Scientist: The target is an aspartyl-phosphate phosphatase Spo0E family protein.

Target sequence: MIEKLLEHAEEFENRTLSHMSTSDRVAASREVKKLILDINEVYKESKDPNLMDTMKRLTEKKKKIEKRIKGTPLV

Starting nanobody binder: QLQLVESGGGLVQAGGSLRLSCTASGSTYSMGWFRQGPGKEREFVASINWRGDTIYYVDSVKGRFTISRDNAKNTLYLQMNSLKSEDTAVYYCAAALNRYKPLSSHWGKGTRVTVSS

Modelled complex:
Amino acid sequence: MIEKLLEHAEEFENRTLSHMSTSDRVAASREVKKLILDINEVYKESKDPNLMDTMKRLTEKKKKIEKRIKGTPLV
Amino acid sequence: QLQLVESGGGLVQAGGSLRLSCTASGSTYSMGWFRQGPGKEREFVASINWRGDTIYYVDSVKGRFTISRDNAKNTLYLQMNSLKSEDTAVYYCAAALNRYKPLSSHWGKGTRVTVSS
Repeated sequence: MIEKLLEHAEEFENRTLSHMSTSDRVAASREVKKLILDINEVYKESKDPNLMDTMKRLTEKKKKIEKRIKGTPLV
Repeated sequence: QLQLVESGGGLVQAGGSLRLSCTASGSTYSMGWFRQGPGKEREFVASINWRGDTIYYVDSVKGRFTISRDNAKNTLYLQMNSLKSEDTAVYYCAAALNRYKPLSSHWGKGTRVTVSS
């Protein structure tokens, strides 16, 4: 169960983000949001530092994806 | 195959101290301690990342227990001070092989700690 989530996280982190359409980026942002939330449900019980670190890395990648949707960095 | 071997358990009076050790047969990423008291579910006690700079404790042991690791020896420690009867449990070492494996992926056989009042 958590192992499947972490396999998904590994695939997502290794995924190439260049040359994605806007609709691809919206879909990827939604996908990783669900992944982060699902990992967090396990983290609440386990307090596993790998899960927290993984969520932080996925969150940074989600922000990178979302910047390219608008093309405007946050100030 | 990763193997985890705990040691250091035993019988101790309340207020006393014990130091648990766990030796891994190879390199590990995150490591931690869990415990299972009589008639209870296994519960998280403490965890430590590879670098040793991210450490968590369950509230009931904060200030009394100290987790540490020696990566040169592949060994995890739990210094348990000011022991209470509710600390009586089988203590399990847990480890992850890499950053994409959960702490629950590998377990030792456990070491029994009994705190007499």

All structures and binding effects here are computed, not measured, and may be mistaken.

In the first step, do the binder replacements Y29F, T54I and R99G weaken the interaction?

Colleague: Yes, they are predicted to weaken it. In the parent, meaning the best design so far, Y29 rests against target N50 and R99 against target R57, while T54 has no stable contact. Glycine relieves the pairing of positive charges, but also removes packing and may loosen the loop. The variant has no reliable modelled pose, so the cause is uncertain. The starting design stays the parent.

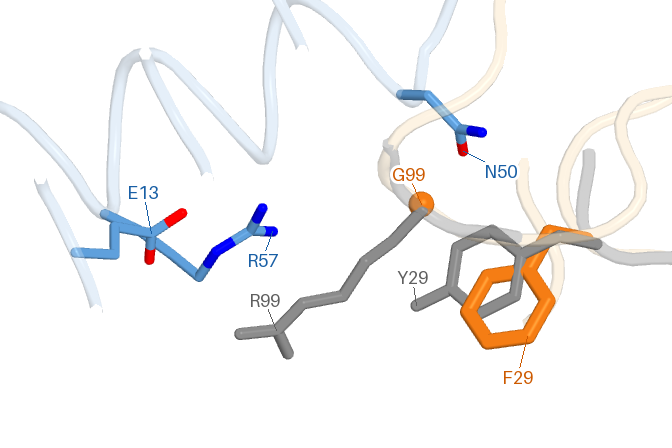
Binder R99G and Y29F with target E13, N50 and R57, showing old side chains in gray, new ones in orange and target residues in blue. Throughout, dashed lines are the polar contacts of just the one model drawn; a bond that most other predictions lack is treated as absent in the text.

Scientist: Is the S30N, Y56G, Y100R variant a stronger binder than the parent?

Colleague: No, it is predicted to be weaker. The parent's S30 hydrogen-bonds to target N50, and its Y56 lies against target P49. Its Y100 packs against the target's helical E10 and E13, hydrogen-bonding to E13. Arginine might seem suited to those glutamates, but losing both aromatic rings may cost more than the charge offers. The new contacts cannot be placed reliably.

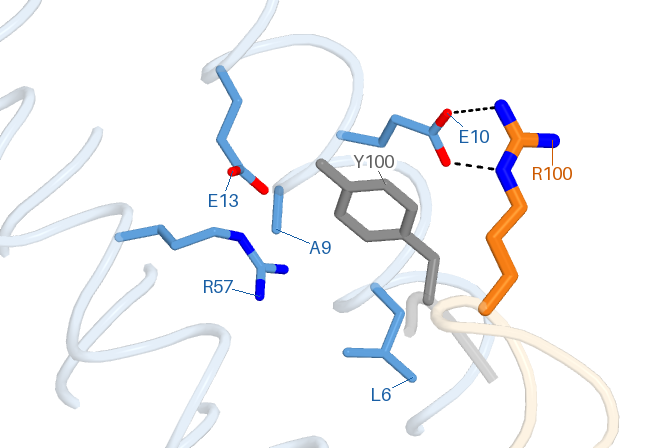
Binder Y100R with target L6, A9, E10, E13 and R57.

Scientist: Which way does binding move with Y56F, Y100H and L103R?

Colleague: Sharply downward in the prediction, with no dependable pose. Phenylalanine keeps the ring that meets target P49, but histidine has less reach toward target E13. The parent's L103 touches target D48 and forms a backbone hydrogen bond with it. Arginine could complement that acid, yet may fit poorly where a compact hydrophobic side chain sits.

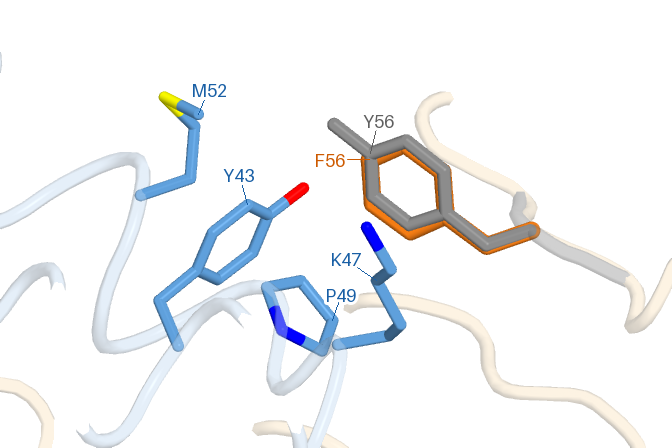
Binder Y56F, overlaid on the parent's pose, with target Y43, K47, P49 and M52.

Scientist: Do S30N, Y56W and K101E undermine what the parent does well?

Colleague: Yes, predicted binding suffers badly. The parent holds target N50 through S30 and a backbone hydrogen bond from K101. Reversing the charge at 101 might disturb that loop near the target's acidic residues, and tryptophan might crowd target P49. Without a trustworthy pose, both remain guesses.

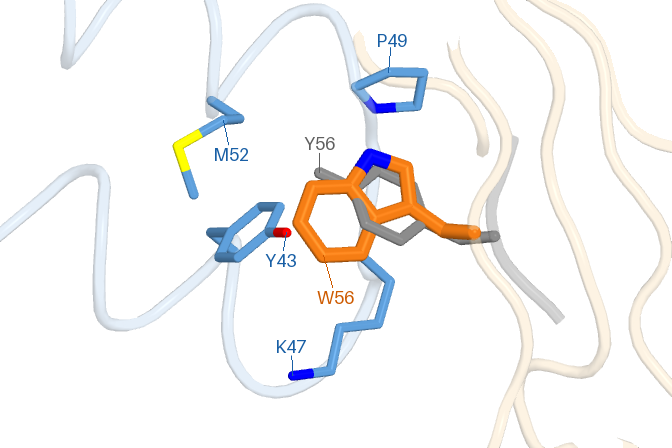
Binder Y56W with target Y43, K47, P49 and M52.

Scientist: Do A96T and Y100T weaken the interaction?

Colleague: Yes, the modelled interaction weakens, and its geometry is unresolved. Binder A96 only grazes target N50, whereas binder Y100 lies across target E10 and E13. Threonine is probably too short to cover the same surface, though added bulk at 96 could also matter.

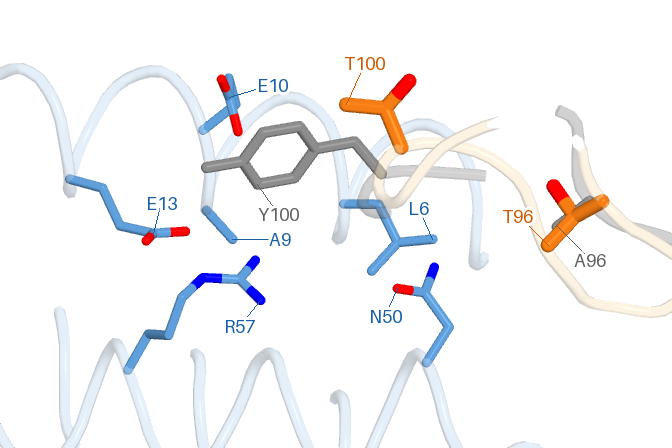
Binder Y100T and A96T with target E10, E13 and N50.

Scientist: Does the N49R, I55T variant bind more strongly than the parent?

Colleague: Yes, it is predicted to be stronger. Binder N49 has no stable contact, but R49 just reaches target D53, where a long, positive side chain plausibly suits the acid. Position 55 has no steady contact either way. Elsewhere, binder R99 and S104 gain backbone hydrogen bonds to target R57 and D48 respectively, and target P49 gains binder L103 as a packing partner while losing S47. The benefit may come from this broader resettling. Both replacements enter the new parent.

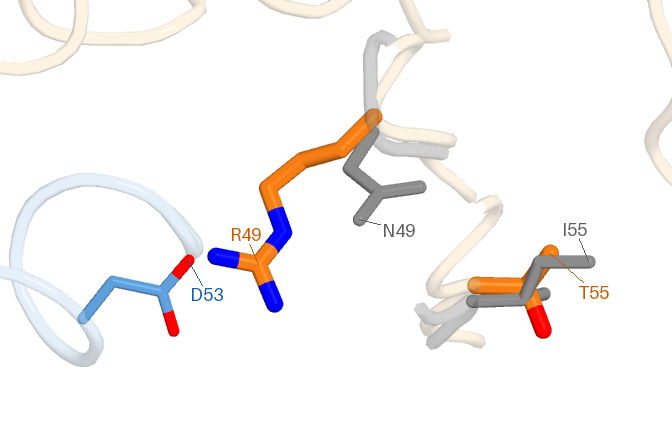
Binder N49R and I55T with target D53, the old binder overlaid on the new pose.

Scientist: What direction does binding take with T28A, G52D and Y100T?

Colleague: Downward: predicted binding deteriorates. Binder positions 28 and 52 make no lasting contact before or after. T100 still touches target E10 but loses the packing and hydrogen bond at E13. Binder R99 trades its backbone bond to target R57 for a salt bridge with E10, and binder P102 leaves target L6. The new salt bridge apparently cannot cover those losses.

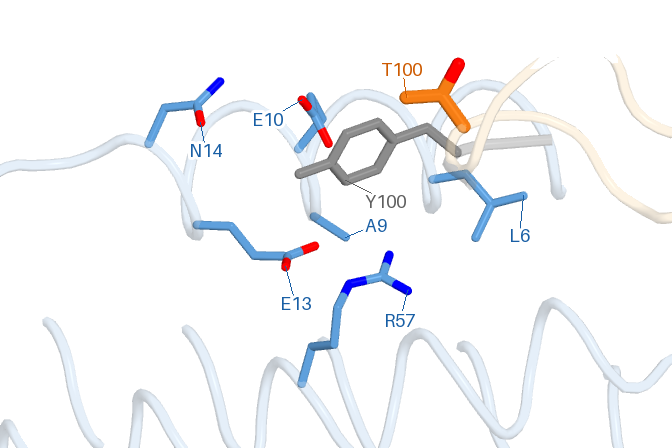
Binder Y100T with target L6, E10, E13 and R57.

Scientist: Do Y29H and L103N undermine the parent's hold?

Colleague: Yes, severely, according to the prediction. In this parent, Y29 only brushes target N50, while L103 sits against target P49 and keeps its backbone bond to D48. Polar asparagine is probably a poorer partner for proline's nonpolar ring, although there is no reliable pose to confirm that, and Y29H may contribute.

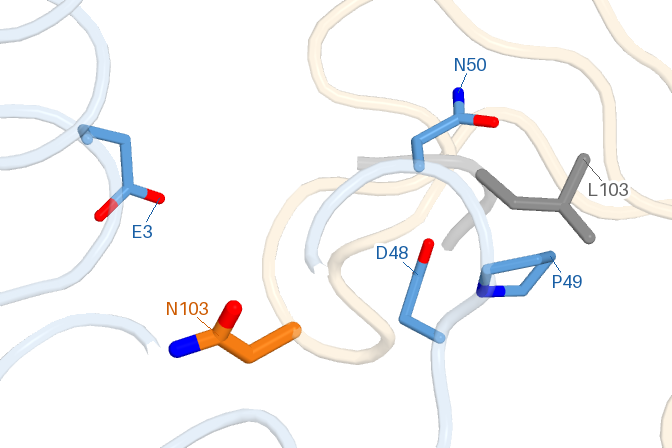
Binder L103N, overlaid on the parent's pose, with target E3, D48, P49 and N50.

Scientist: Is the interaction weakened by N98H and P102W?

Colleague: Yes, it is computed to be far weaker, with no clear binding arrangement. The parent's N98 makes slight contact with target N50, and its P102 fits against target L6. Proline offers a small hydrophobic surface and restrains the backbone. Tryptophan may be too large here and also gives up that restraint, but its effect cannot be separated from the histidine's.

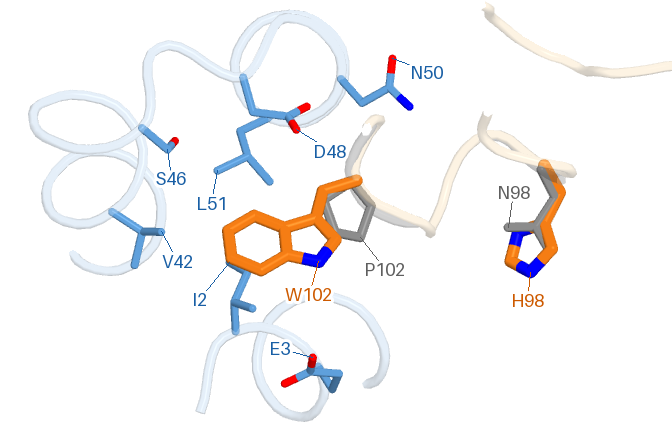
Binder P102W and N98H with target I2, E3, D48, N50 and L51.

Scientist: Is the R51N, Y100T variant stronger than the parent?

Colleague: No, it is expected to be much weaker, and its placement is uncertain. Binder R51 has no steady target contact to lose, so suspicion falls on removing the tyrosine that meets target E10 and E13.

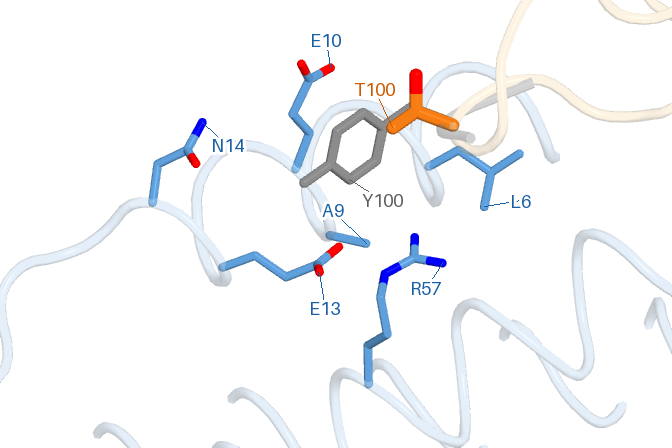
Binder Y100T with target A9, E10, E13 and N14.

Scientist: For N98P with Y100T, which way does binding change?

Colleague: Predicted binding falls steeply. Besides losing the ring against target E10 and E13, the binder swaps N98, which skims target N50, for a residue with no backbone NH and little flexibility. That could reshape the loop, but no convincing pose emerges to show it.

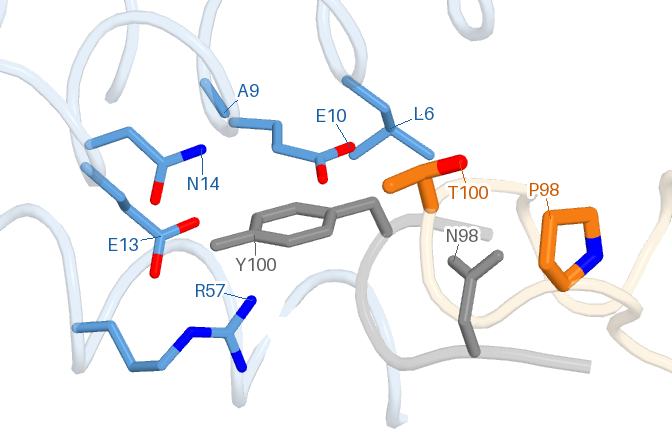
Binder Y100T and N98P with target E10, E13 and R57.

Scientist: Do D53G, N98S and Y100T in the binder undercut the parent?

Colleague: Yes, the predicted loss is large. Binder position 53 still has no stable contact, and S98 grazes target N50 just as asparagine does. T100 keeps target E10 but lets go of E13, and binder R99 loses its backbone bond to target R57. That again suggests the tyrosine's reach matters.

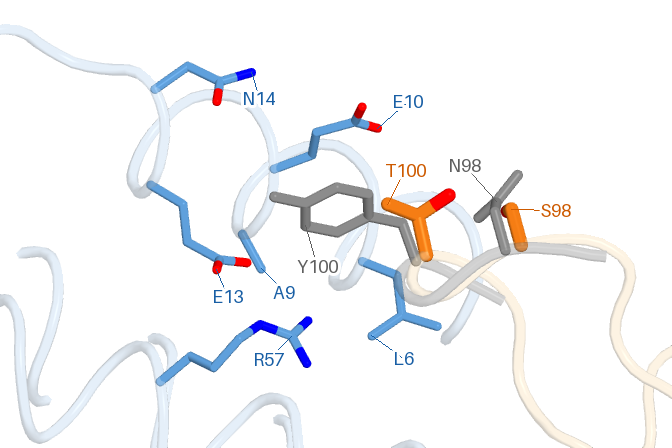
Binder Y100T and N98S with target E10, E13 and R57.

Scientist: Does pairing Y56E with Y100A weaken the interaction?

Colleague: Yes, greatly, as modelled. This parent's Y56 both lies against target P49 and hydrogen-bonds to target D53. Glutamate would put a negative charge near that acid, while alanine at 100 has neither ring nor hydroxyl to offer target E13. These are inferences, since the variant's pose is unreliable.

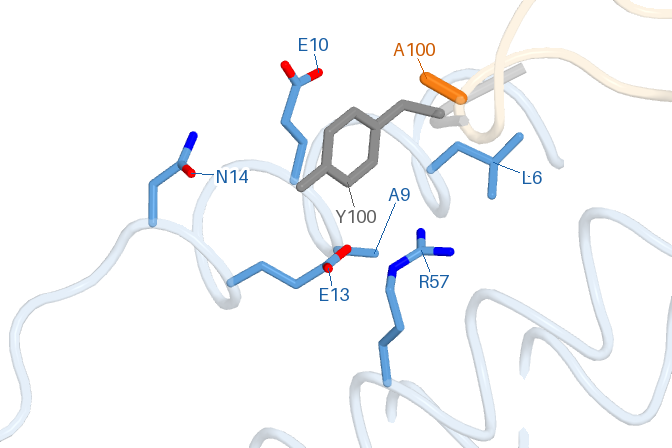
Binder Y100A with target A9, E10, E13 and N14.

Scientist: Is the G52D, N98S variant a stronger binder than the parent?

Colleague: Yes, the prediction is for stronger binding, though the contacts do not explain it. Binder position 52 still has no steady partner, position 98 still only brushes target N50, and binder P102 loses its contact with target L6. Both replacements carry forward into the parent. Each appears in an earlier losing step alongside Y100T, which shows why a losing combination need not condemn all its members.

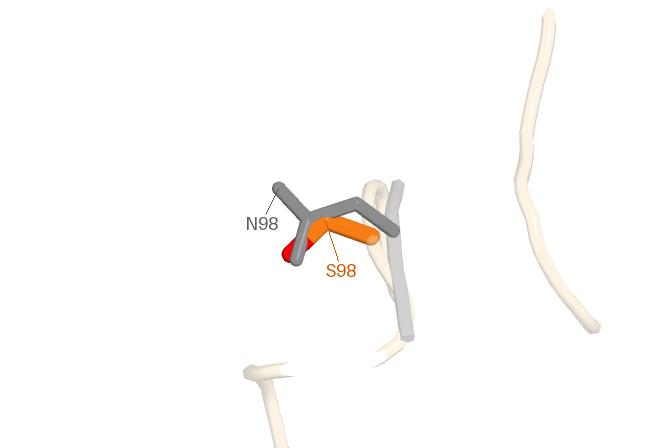
Binder N98S, with no target residue near enough to be drawn.

Scientist: In which direction do Y100T and K101R shift binding?

Colleague: Far downward, by prediction. The parent's Y100 now covers target A9, E10 and E13 and hydrogen-bonds to E13, whereas T100 reaches only E10. Binder R101 preserves both the positive charge and the backbone bond to target N50, and binder P102 regains target L6. The missing tyrosine is therefore the likelier cause.

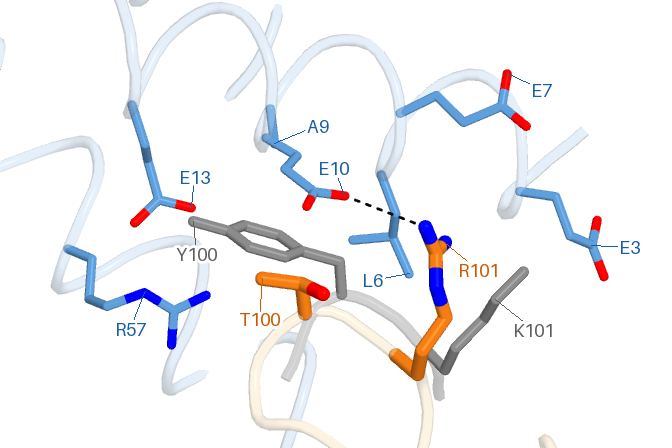
Binder Y100T and K101R with target L6, A9, E10 and E13.

Scientist: Do L97T, Y100T and S104R undermine the parent's interface?

Colleague: Yes, computed binding is much poorer, and no pose is dependable. Binder L97 has no regular target contact, but binder S104 makes a backbone hydrogen bond with target D48. A bulky arginine might disrupt that close approach despite its complementary charge, adding to the probable cost of shortening Y100.

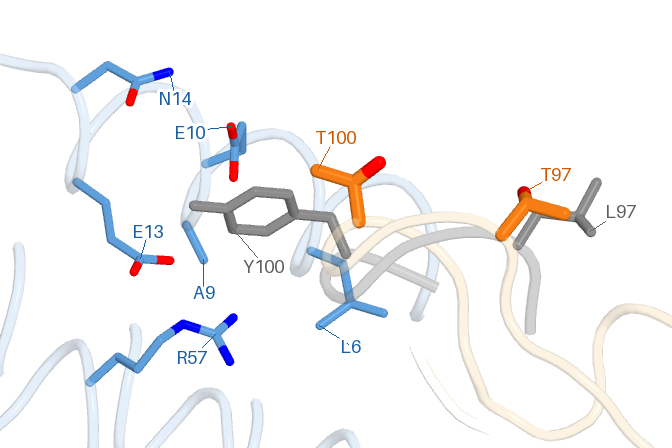
Binder Y100T and L97T with target A9, E10 and E13.

Scientist: Do the binder replacements S30N, R51N and D53G weaken the interaction?

Colleague: No, it is predicted to tighten. Binder N30, with its polar amide, hydrogen-bonds to target N50 as serine does. Binder positions 51 and 53 have no stable contacts before or after. Elsewhere, binder F44 gains packing against target K47, and binder P102 returns to target L6. The replacements may help indirectly by adjusting how the binder sits, but none can be credited alone. All three are kept.

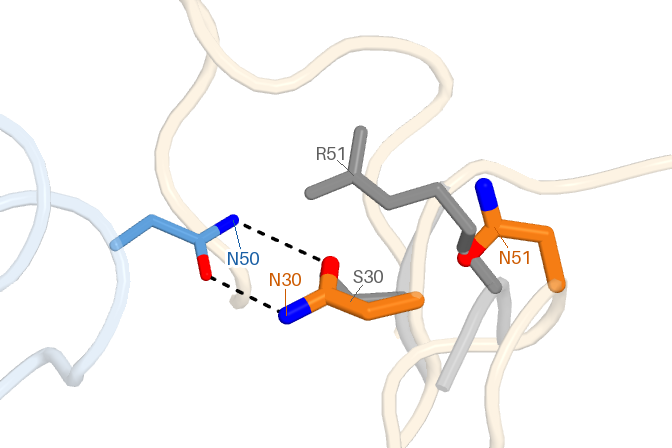
Binder S30N and R51N with target N50.

Scientist: Which design comes out best overall?

Colleague: This last one, carrying S30N, N49R, R51N, G52D, D53G, I55T and N98S. It is predicted to bind far better than the start, with moderate confidence in its modelled interface.

Final sequence: QLQLVESGGGLVQAGGSLRLSCTASGSTYNMGWFRQGPGKEREFVASIRWNDGTTYYVDSVKGRFTISRDNAKNTLYLQMNSLKSEDTAVYYCAAALSRYKPLSSHWGKGTRVTVSS

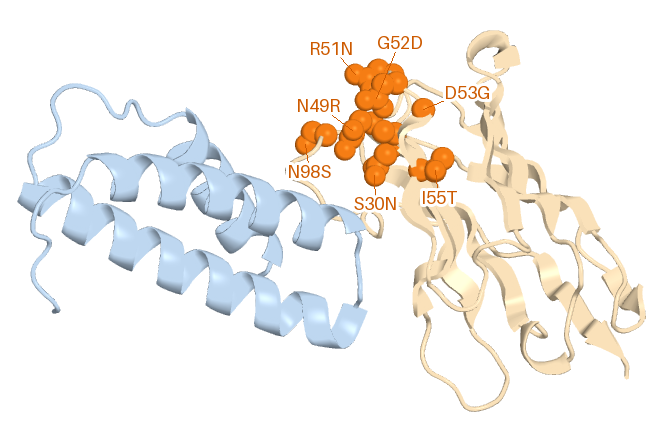
The whole final complex, with the target in pale blue, the binder in pale orange and side chains that differ from the start as orange spheres.

Scientist: So what does this target want from a binder?

Colleague: The predictions favor tyrosine at binder position 100, spanning target E10 and E13 and hydrogen-bonding to E13. Every variant with threonine, alanine, histidine or arginine there fares worse, although none changes that position alone. Nearby, compact binder P102 appears to suit target L6.

They also favor a close fit around the target stretch from K47 to D53. Binder F44 and L103 supply hydrophobic surface for target P49, with F44 also meeting target K47 and binder F34 meeting target D48. Backbone hydrogen bonds join binder K101 to target N50, and binder L103 and S104 to target D48, so preserving that loop's shape probably matters. A small polar residue at binder position 30, serine or asparagine, bonds to target N50. Target D53 takes a salt bridge from binder R49 and a hydrogen bond from binder Y56 in the final model.

The predictions disfavor combinations that replace the binder's tyrosines at 56 or 100, put bulky residues at 102 or 104, or make 103 polar or charged. The favored steps leave those residues intact and change the positions around them.